Nanobody design against a Rieske domain-containing protein

Target, a Rieske domain-containing protein from Euarchontoglires: MTASYAAQPQIKHVRGFRPSMDPGISEQDDEKKYTSVCVGREEDIRKSERMTAVVHDREVVIFYHKGEYHAMDIRCYHSGGPLHLGEIEDFNGQSCIVCPWHKYKITLATGEGLYQSINPKDPSARPKWCSKGVKQRIHTVTVDNGNIYVTLSKEPFKCDSDFYATGEFKVIRSSS

Starting nanobody, numbered sequentially along the chain like the target: EVQLVESGGGLVQAGGSLRLSCVASGIELDDGLSAWYRQPPGNERDWVATIQFDETTYADSVKGRFTVSRDNAKNTLYLQMNSLEPEDTATYYCWDLEDNIWGQGTLVTVSS

Predicted complex (target, then binder):
């Protein structure tokens, strides 16, 4: 499948996976993409409090924030902007990554898109924070013996960020 | 020194079109929440359209005829008004959430 790319031996397989001697692609490969992959050590993320990784051909970003790890698709659900270059800010008591392209706010814990709603009859009233629901796919982070592991989400619904997670799309970050 | 300045208003026949501009200075509109309002003669100010990020919403009375947009390079909010009706006659104001600031308004008169 052209949509399942592996940067490595053969096979669009797991990083941290067991290399296969078989050069062909099998249905077992789809199940293996949900195995955990070691993406680094806790000390590796200490300074920047974020890191990027490719987990079974899917680009992710890992944030360390307020003592917790959060992993999500690296490209913003809206237009594919580079979330690893965004700022983390709190909105309505929720920590969010803010996409540097269009400032979309994505909750770290749930991948929800936040926006503000105003009262049309009184725009000076305090705006209300609302959620568009889950837009950015969140992946599982576990830590074992100081190693950080990521397991891709297999939740059955589609997230808008899935569109930008294929190998056919590149994020153009440069502006000049 | 924060300012919103509307322009593009004028007299137009029913069925015509106008494009309003709102140039911001002293703040960046960016992808924040901005809106157009209008005040018909002798009436209260009514909401017309809102933009946040690149997402827009419209009052029912203008949906399908008006389009709000923003050009961040020019720090300008636009309102494209098509299929104008006499009931669209009003002073049009832009508004921005960041400083809760209003423009001075631009008059649109639609004659029958």
């Amino acid at each position: 499948m052209t949509a399942s790319y592996a940067a490595q031996p053969q096979i669009k397989h797991v990083r941290g996976f067991r290399p296969s001697m078989d050069p062909g692609i099998s249905e077992q490969d789809d199940e293996k993409k949900y195995t955990s992959v070691c993406v680094g050590r806790e000390e590796d993320i200490r300074k920047s409090e974020r890191m990027t990784a490719v987990v079974h051909d899917r680009e992710v970003v890992i944030f360390y924030h307020k003592g917790e790890y959060h992993a999500m698709d690296i490209r913003c659900y809206h237009s594919g902007g580079p979330l690893h270059l965004g700022e983390i800010e709190d909105f309505n008591g929720q920590s969010c990554i803010v996409c540097p392209w269009h400032k979309y706010k994505i909750t770290l814990a749930t991948g929800e898109g936040l926006y503000q709603s105003i009262n049309p009859k009184d725009p000076s009233a305090r705006p209300k924070w609302c959620s568009k629901g889950v837009k950015q796919r969140i992946h599982t982070v576990t830590v074992d013996n100081g190693n950080i592991y990521v397991t891709l989400s297999k939740e059955p619904f589609k997230c808008d960020s899935d569109f930008y997670a294929t190998g056919e799309f590149k994020v153009i970050r440069s502006s000049s | 020194e924060v300012q919103l300045v509307e322009s593009g208003g004028g007299l137009v026949q029913a069925g015509g079109s106008l494009r309003l501009s709102c140039v911001a200075s002293g703040i960046e509109l960016d992808d924040g929440l901005s809106a157009w309002y209008r005040q018909p003669p002798g009436n209260e100010r009514d909401w017309v359209a809102t933009i946040q990020f690149d997402e827009t919403t419209y009052a029912d009375s203008v949906k399908g005829r008006f389009t709000v947009s923003r050009d961040n390079a020019k720090n300008t909010l636009y309102l494209q008004m098509n299929s104008l009706e006499p009931e669209d006659t009003a002073t049009y104001y832009c508004w921005d959430l960041e400083d809760n600031i209003w423009g001075q308004g631009t008059l649109v008169t639609v004659s029958s």

All structures and binding outcomes here are computational predictions, and none has been measured.

The first candidate carries D54L in CDR2, and computed binding goes down sharply. In the parent, Asp54 hydrogen-bonds to target His78 and Tyr104. A leucine side chain can make neither bond, and the mutant has no reliable docked structure, which suggests that this polar attachment helps position the binder. The starting design remains the parent.

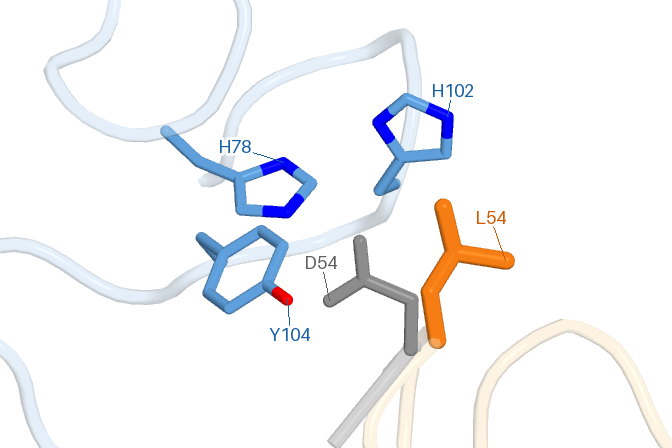
D54L beside target His78, His102 and Tyr104, with the old side chain in gray, the new one in orange and target residues in blue. Throughout, dashed lines are the polar contacts of just the one model drawn; the text counts only contacts that most of the models share.

With E55G, one position along CDR2, computed binding goes down. Glu55 forms a salt bridge with target Lys132 and both hydrogen-bonds to and rests against target Tyr104, whereas glycine makes no lasting contact. The binder also shifts: its Asp30 and Asp31 find hydrogen bonds to target His78 and Tyr104, respectively, while its Leu33 and Gln52 stop packing against target Gln116. The lost side chain and a more flexible loop could both contribute. The mutation is dropped.

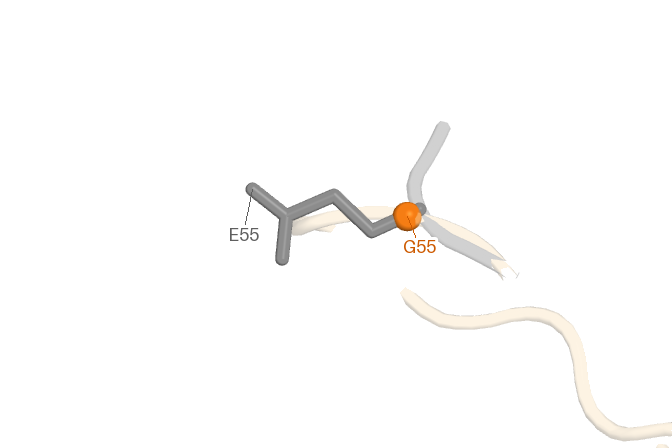
E55G, with the old binder laid onto the new pose and no target residue near enough to draw.

E55M leaves computed binding about level. Methionine also gives up the contacts of Glu55 with target Tyr104 and Lys132, so the salt bridge is apparently dispensable. A long, flexible side chain may preserve the loop's shape better than glycine does, though the contacts alone do not explain the difference. The parent keeps Glu55.

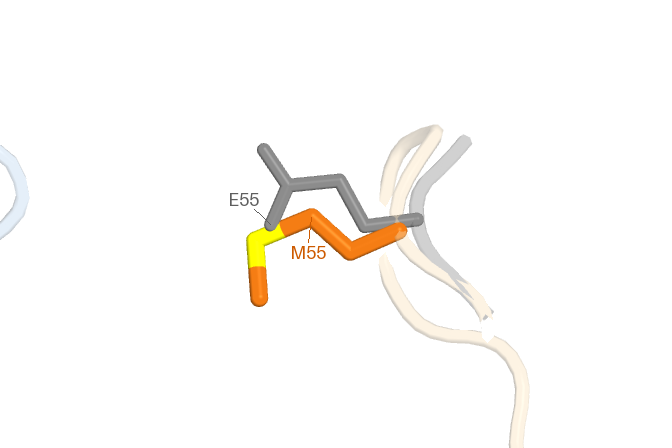
E55M, with the old binder laid onto the new pose and no target residue within drawing range.

Placing a ring at the same position, E55F, sends computed binding far down. The glutamate's bonds to target Tyr104 and Lys132 are no longer possible, and the predicted pose is too uncertain to assign new contacts. Since methionine is tolerated, rigid bulk is a likelier cause than loss of charge. The candidate is set aside.

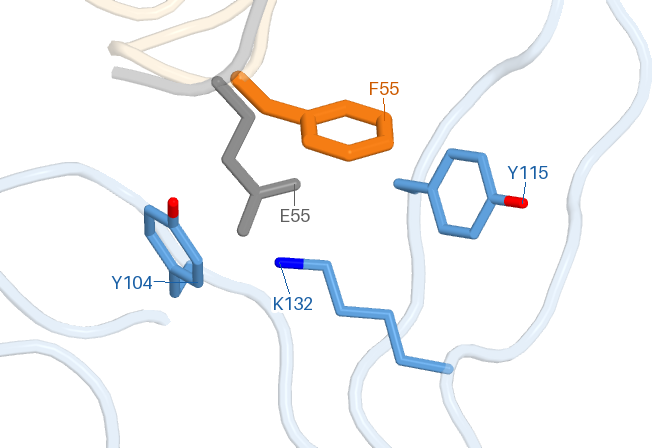
E55F near target Tyr104, Tyr115 and Lys132.

The next candidate is D54V, and computed binding goes down. Valine is closer to aspartate in size than leucine is, but it too lacks a polar group for target His78 and Tyr104, and again no dependable pose emerges. Both results point to a need for hydrogen bonding here, and Asp54 stays.

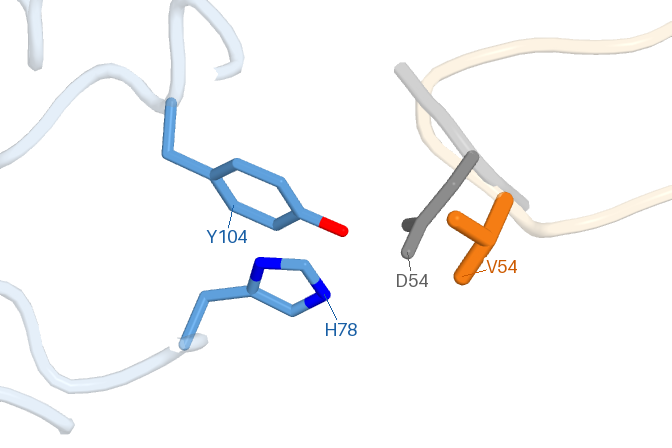
D54V beside target His78 and Tyr104.

In CDR3, L97R brings computed binding down steeply. Leu97 lies against target Pro127, a nonpolar contact, and the arginine mutant cannot be placed on the target with confidence. A long, charged side chain is probably a poor match for the proline ring. The parent is unchanged.

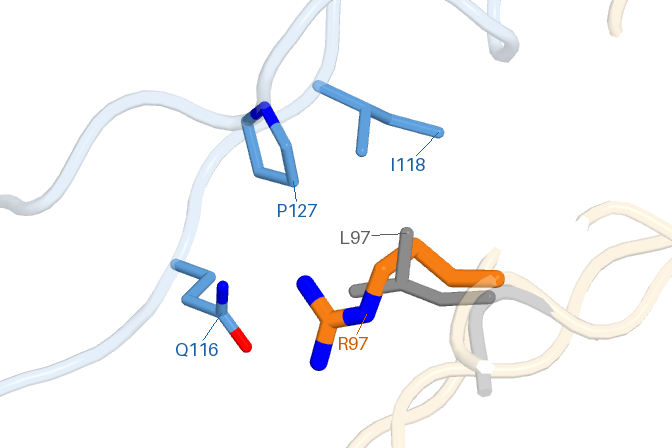
L97R laid onto the earlier design's pose, with target Gln116, Ile118 and Pro127.

Computed binding holds roughly steady with F53T in CDR2. Phe53 packs against target Lys103, Tyr104 and Tyr115. Threonine keeps the lysine and Tyr104, and exchanges Tyr115 for His102. Elsewhere, framework Tyr37 of the binder loses its hydrogen bond to the backbone of target Pro120. An aromatic ring thus seems not to be essential in this background, but the mutation offers no gain and is not kept.

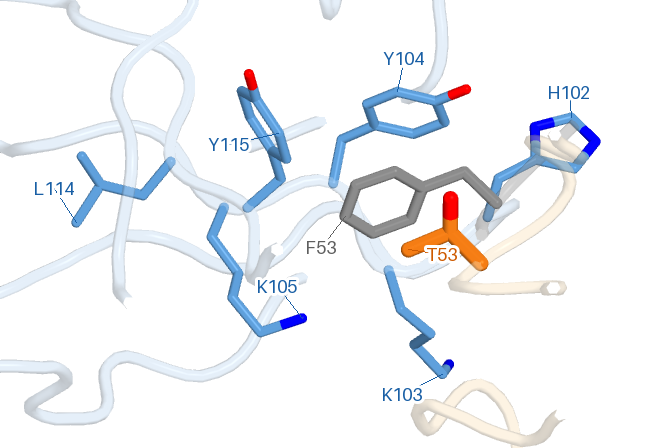
F53T among target His102, Lys103, Tyr104 and Tyr115.

S34N, in CDR1, makes computed binding go up. Neither serine nor asparagine touches the target consistently, so the contacts do not account for the gain. An indirect effect on neighboring Leu33, which sits against target Gln116 and Ile118, is possible. This candidate becomes the parent.

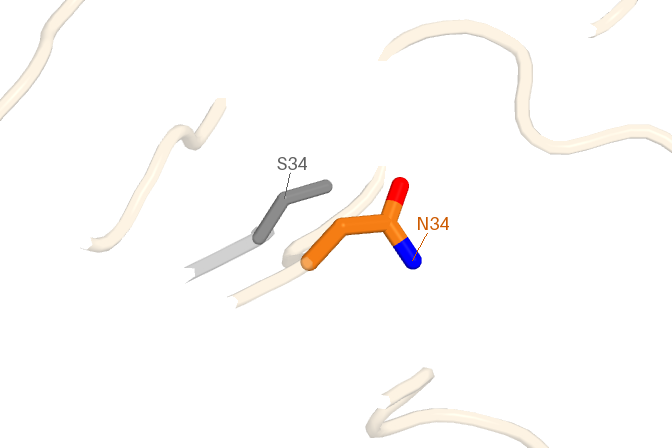
S34N, with no target residue close enough to be shown.

On the new parent, W95F in CDR3 takes computed binding down by a large margin. Trp95 spans target Ile118 and Pro123, while the smaller phenylalanine reaches only Pro123. Binder Asp54 also loses the contact it makes with target His102 in this parent. The wider indole ring may be needed to cover this hydrophobic patch in the current background, and Trp95 is retained.

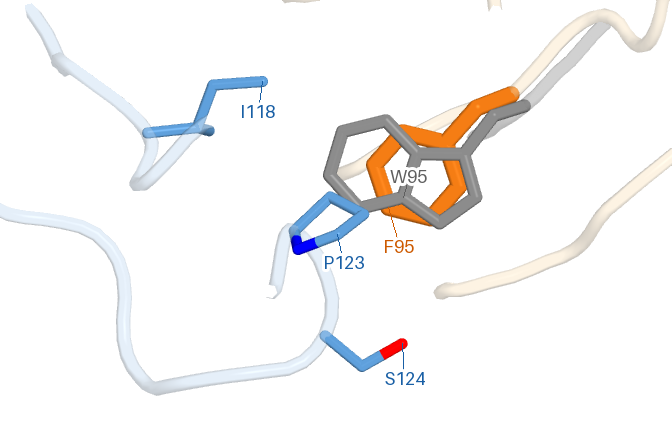
W95F next to target Ile118, Pro123 and Ser124.

With D31G in CDR1, computed binding goes up. Asp31 lies against target His102 and Lys103, whereas glycine only grazes Lys103 and Lys105, and binder Asp30 now settles against Lys103. Removing the side chain may give the loop the room or flexibility to bring that neighboring aspartate to the lysine. The parent now carries S34N and D31G.

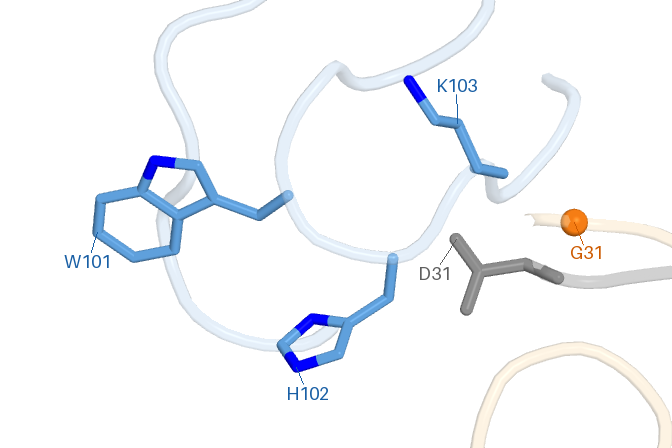
D31G beside target Trp101, His102 and Lys103.

W95F is tried again on this parent, and computed binding barely moves. Phenylalanine once more keeps target Pro123 and loses Ile118, but now binder Thr50 picks up Ile118. Binder Leu33 also reaches target Pro127, while binder Leu97 leaves Pro127 and Gln116. This repacking may compensate for the smaller ring, so the cost of the mutation appears to depend on the surrounding sequence. Trp95 stays in the parent.

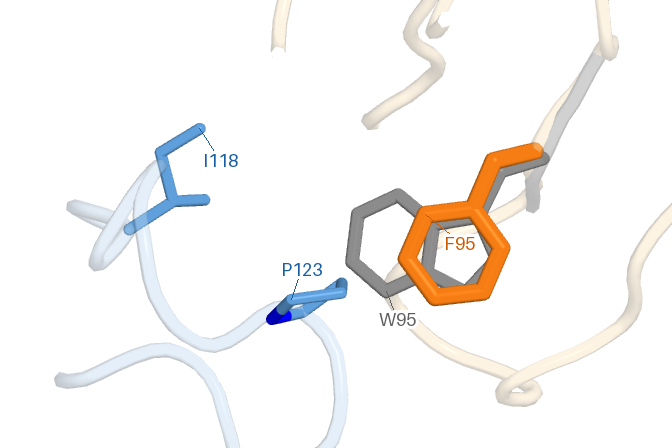
W95F next to target Ile118 and Pro123.

N34M lowers computed binding. Like asparagine, methionine has no persistent contact with the target, yet the packing around it changes. Binder Leu33 gains target Pro127 and binder Thr50 gains Ile118, but the binder's Trp95, Leu97 and Trp102 lose target Ile118, Gln116 and Pro123, respectively. Position 34 seems to act through the arrangement of other side chains, and Asn34 is kept.

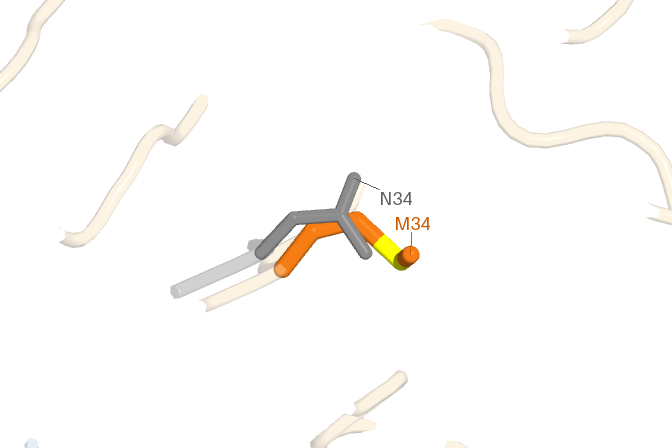
N34M, with no target residue near enough to appear.

Back in CDR2, F53W drives computed binding far down. The packing of Phe53 against target Lys103, Tyr104 and Tyr115 gives way to a complex with no trustworthy pose. The larger ring probably does not fit the space between these residues. The mutation is discarded.

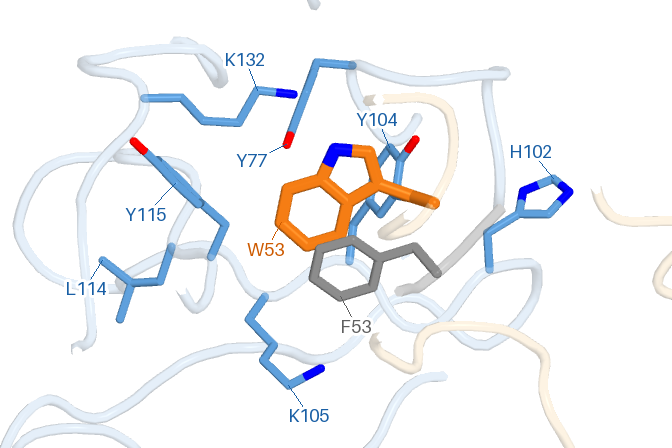
F53W among target His102, Tyr104, Tyr115 and Lys132.

For E55W, computed binding goes down heavily. Tryptophan still hydrogen-bonds to target Tyr104 and packs against Tyr104, Tyr115 and Lys132, but the salt bridge is gone and binder Leu33 comes away from target Gln116. As with phenylalanine, a bulky ring here may disturb how the binder sits, and the added packing does not make up for it. The parent keeps its glutamate.

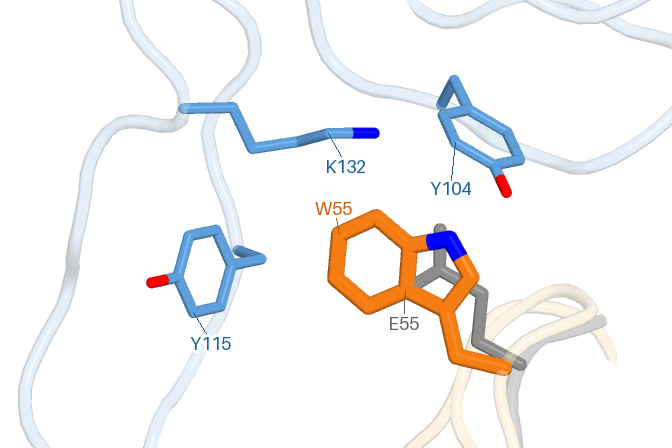
E55W against target Tyr104, Tyr115 and Lys132.

Computed binding goes down with L33M in CDR1. Methionine touches the same target residues as leucine, Gln116 and Ile118, so the contacts do not explain the decline. Branched leucine may simply fit more snugly than a flexible, unbranched chain. Leu33 remains.

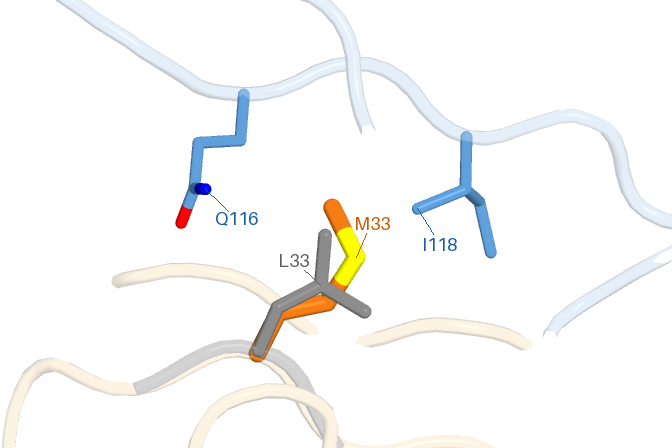
L33M beside target Gln116 and Ile118.

F53V produces a large fall in computed binding. Valine keeps target Tyr104 but loses Lys103 and Tyr115. Its neighbors loosen too: binder Asp54 leaves target His102, and binder Glu55 loses its hydrogen bond and packing with target Tyr104. Similarly sized threonine was tolerated, so size alone is an unlikely explanation. Threonine's hydroxyl may matter, or the different parent may. Phe53 is retained.

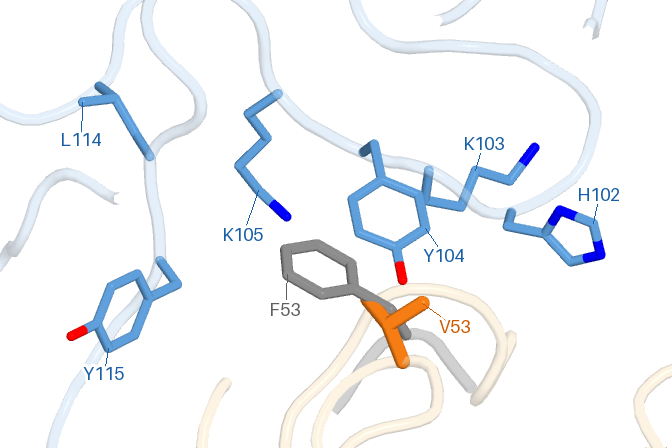
F53V among target His102, Lys103, Tyr104 and Tyr115.

With L97P in CDR3, computed binding goes up. In this parent Leu97 touches target Gln116, Ile118 and Pro127. Proline lets go of Gln116 but keeps the nonpolar pair, and binder Leu33 extends its contact to Pro127. A compact ring may stiffen CDR3 and leave room for Leu33, consistent with the poor result for long, charged arginine. The mutation is carried forward.

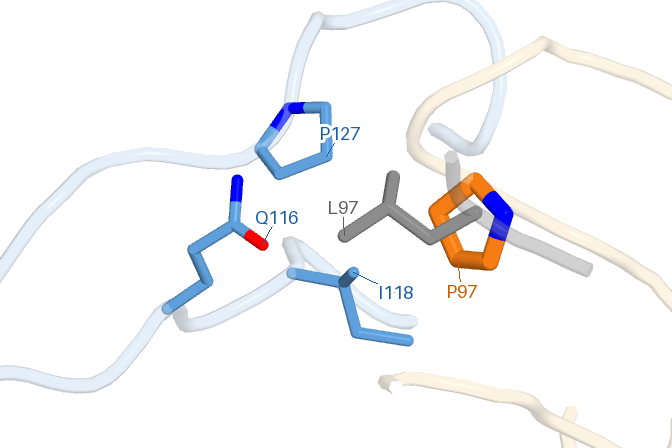
L97P beside target Gln116, Ile118 and Pro127.

The best design overall combines D31G, S34N and L97P. Its computed binding is far above that of the starting nanobody, and its interface is predicted with confidence.

Final sequence: EVQLVESGGGLVQAGGSLRLSCVASGIELDGGLNAWYRQPPGNERDWVATIQFDETTYADSVKGRFTVSRDNAKNTLYLQMNSLEPEDTATYYCWDPEDNIWGQGTLVTVSS

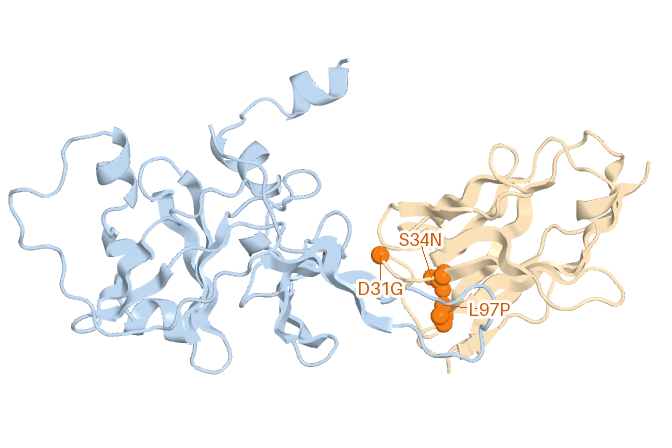
The whole final complex, with the target in pale blue, the binder in pale orange and the side chains that differ from the start as orange spheres.

The predictions favor a binder that covers a polar site and a hydrophobic stretch together. At the polar site, around target His78, Tyr104 and Lys132, CDR2 does best with a hydrogen-bonding side chain at 54, where aspartate outperforms leucine and valine. Position 55 accepts flexible glutamate or methionine, while glycine and aromatic rings are disfavored. Phe53 suits the space by target Lys103, Tyr104 and Tyr115. Threonine is tolerated there in the starting background, but valine and tryptophan are best avoided. Binder Gln52, never varied, adds a hydrogen bond to the backbone of target Gln116.

Along target Ile118, Pro120, Pro123 and Pro127, the predictions favor closely fitting nonpolar side chains: leucine over methionine at binder position 33, compact proline at 97 with arginine avoided, and tryptophan at 95, where phenylalanine is tolerated in only one of the backgrounds tried. The binder's untested framework residues Tyr37, Trp47 and Trp102 complete this surface against target Pro120 and Pro123. Finally, CDR1 positions with little or no target contact still affect computed binding, with glycine favored at 31 and asparagine favored over serine or methionine at 34.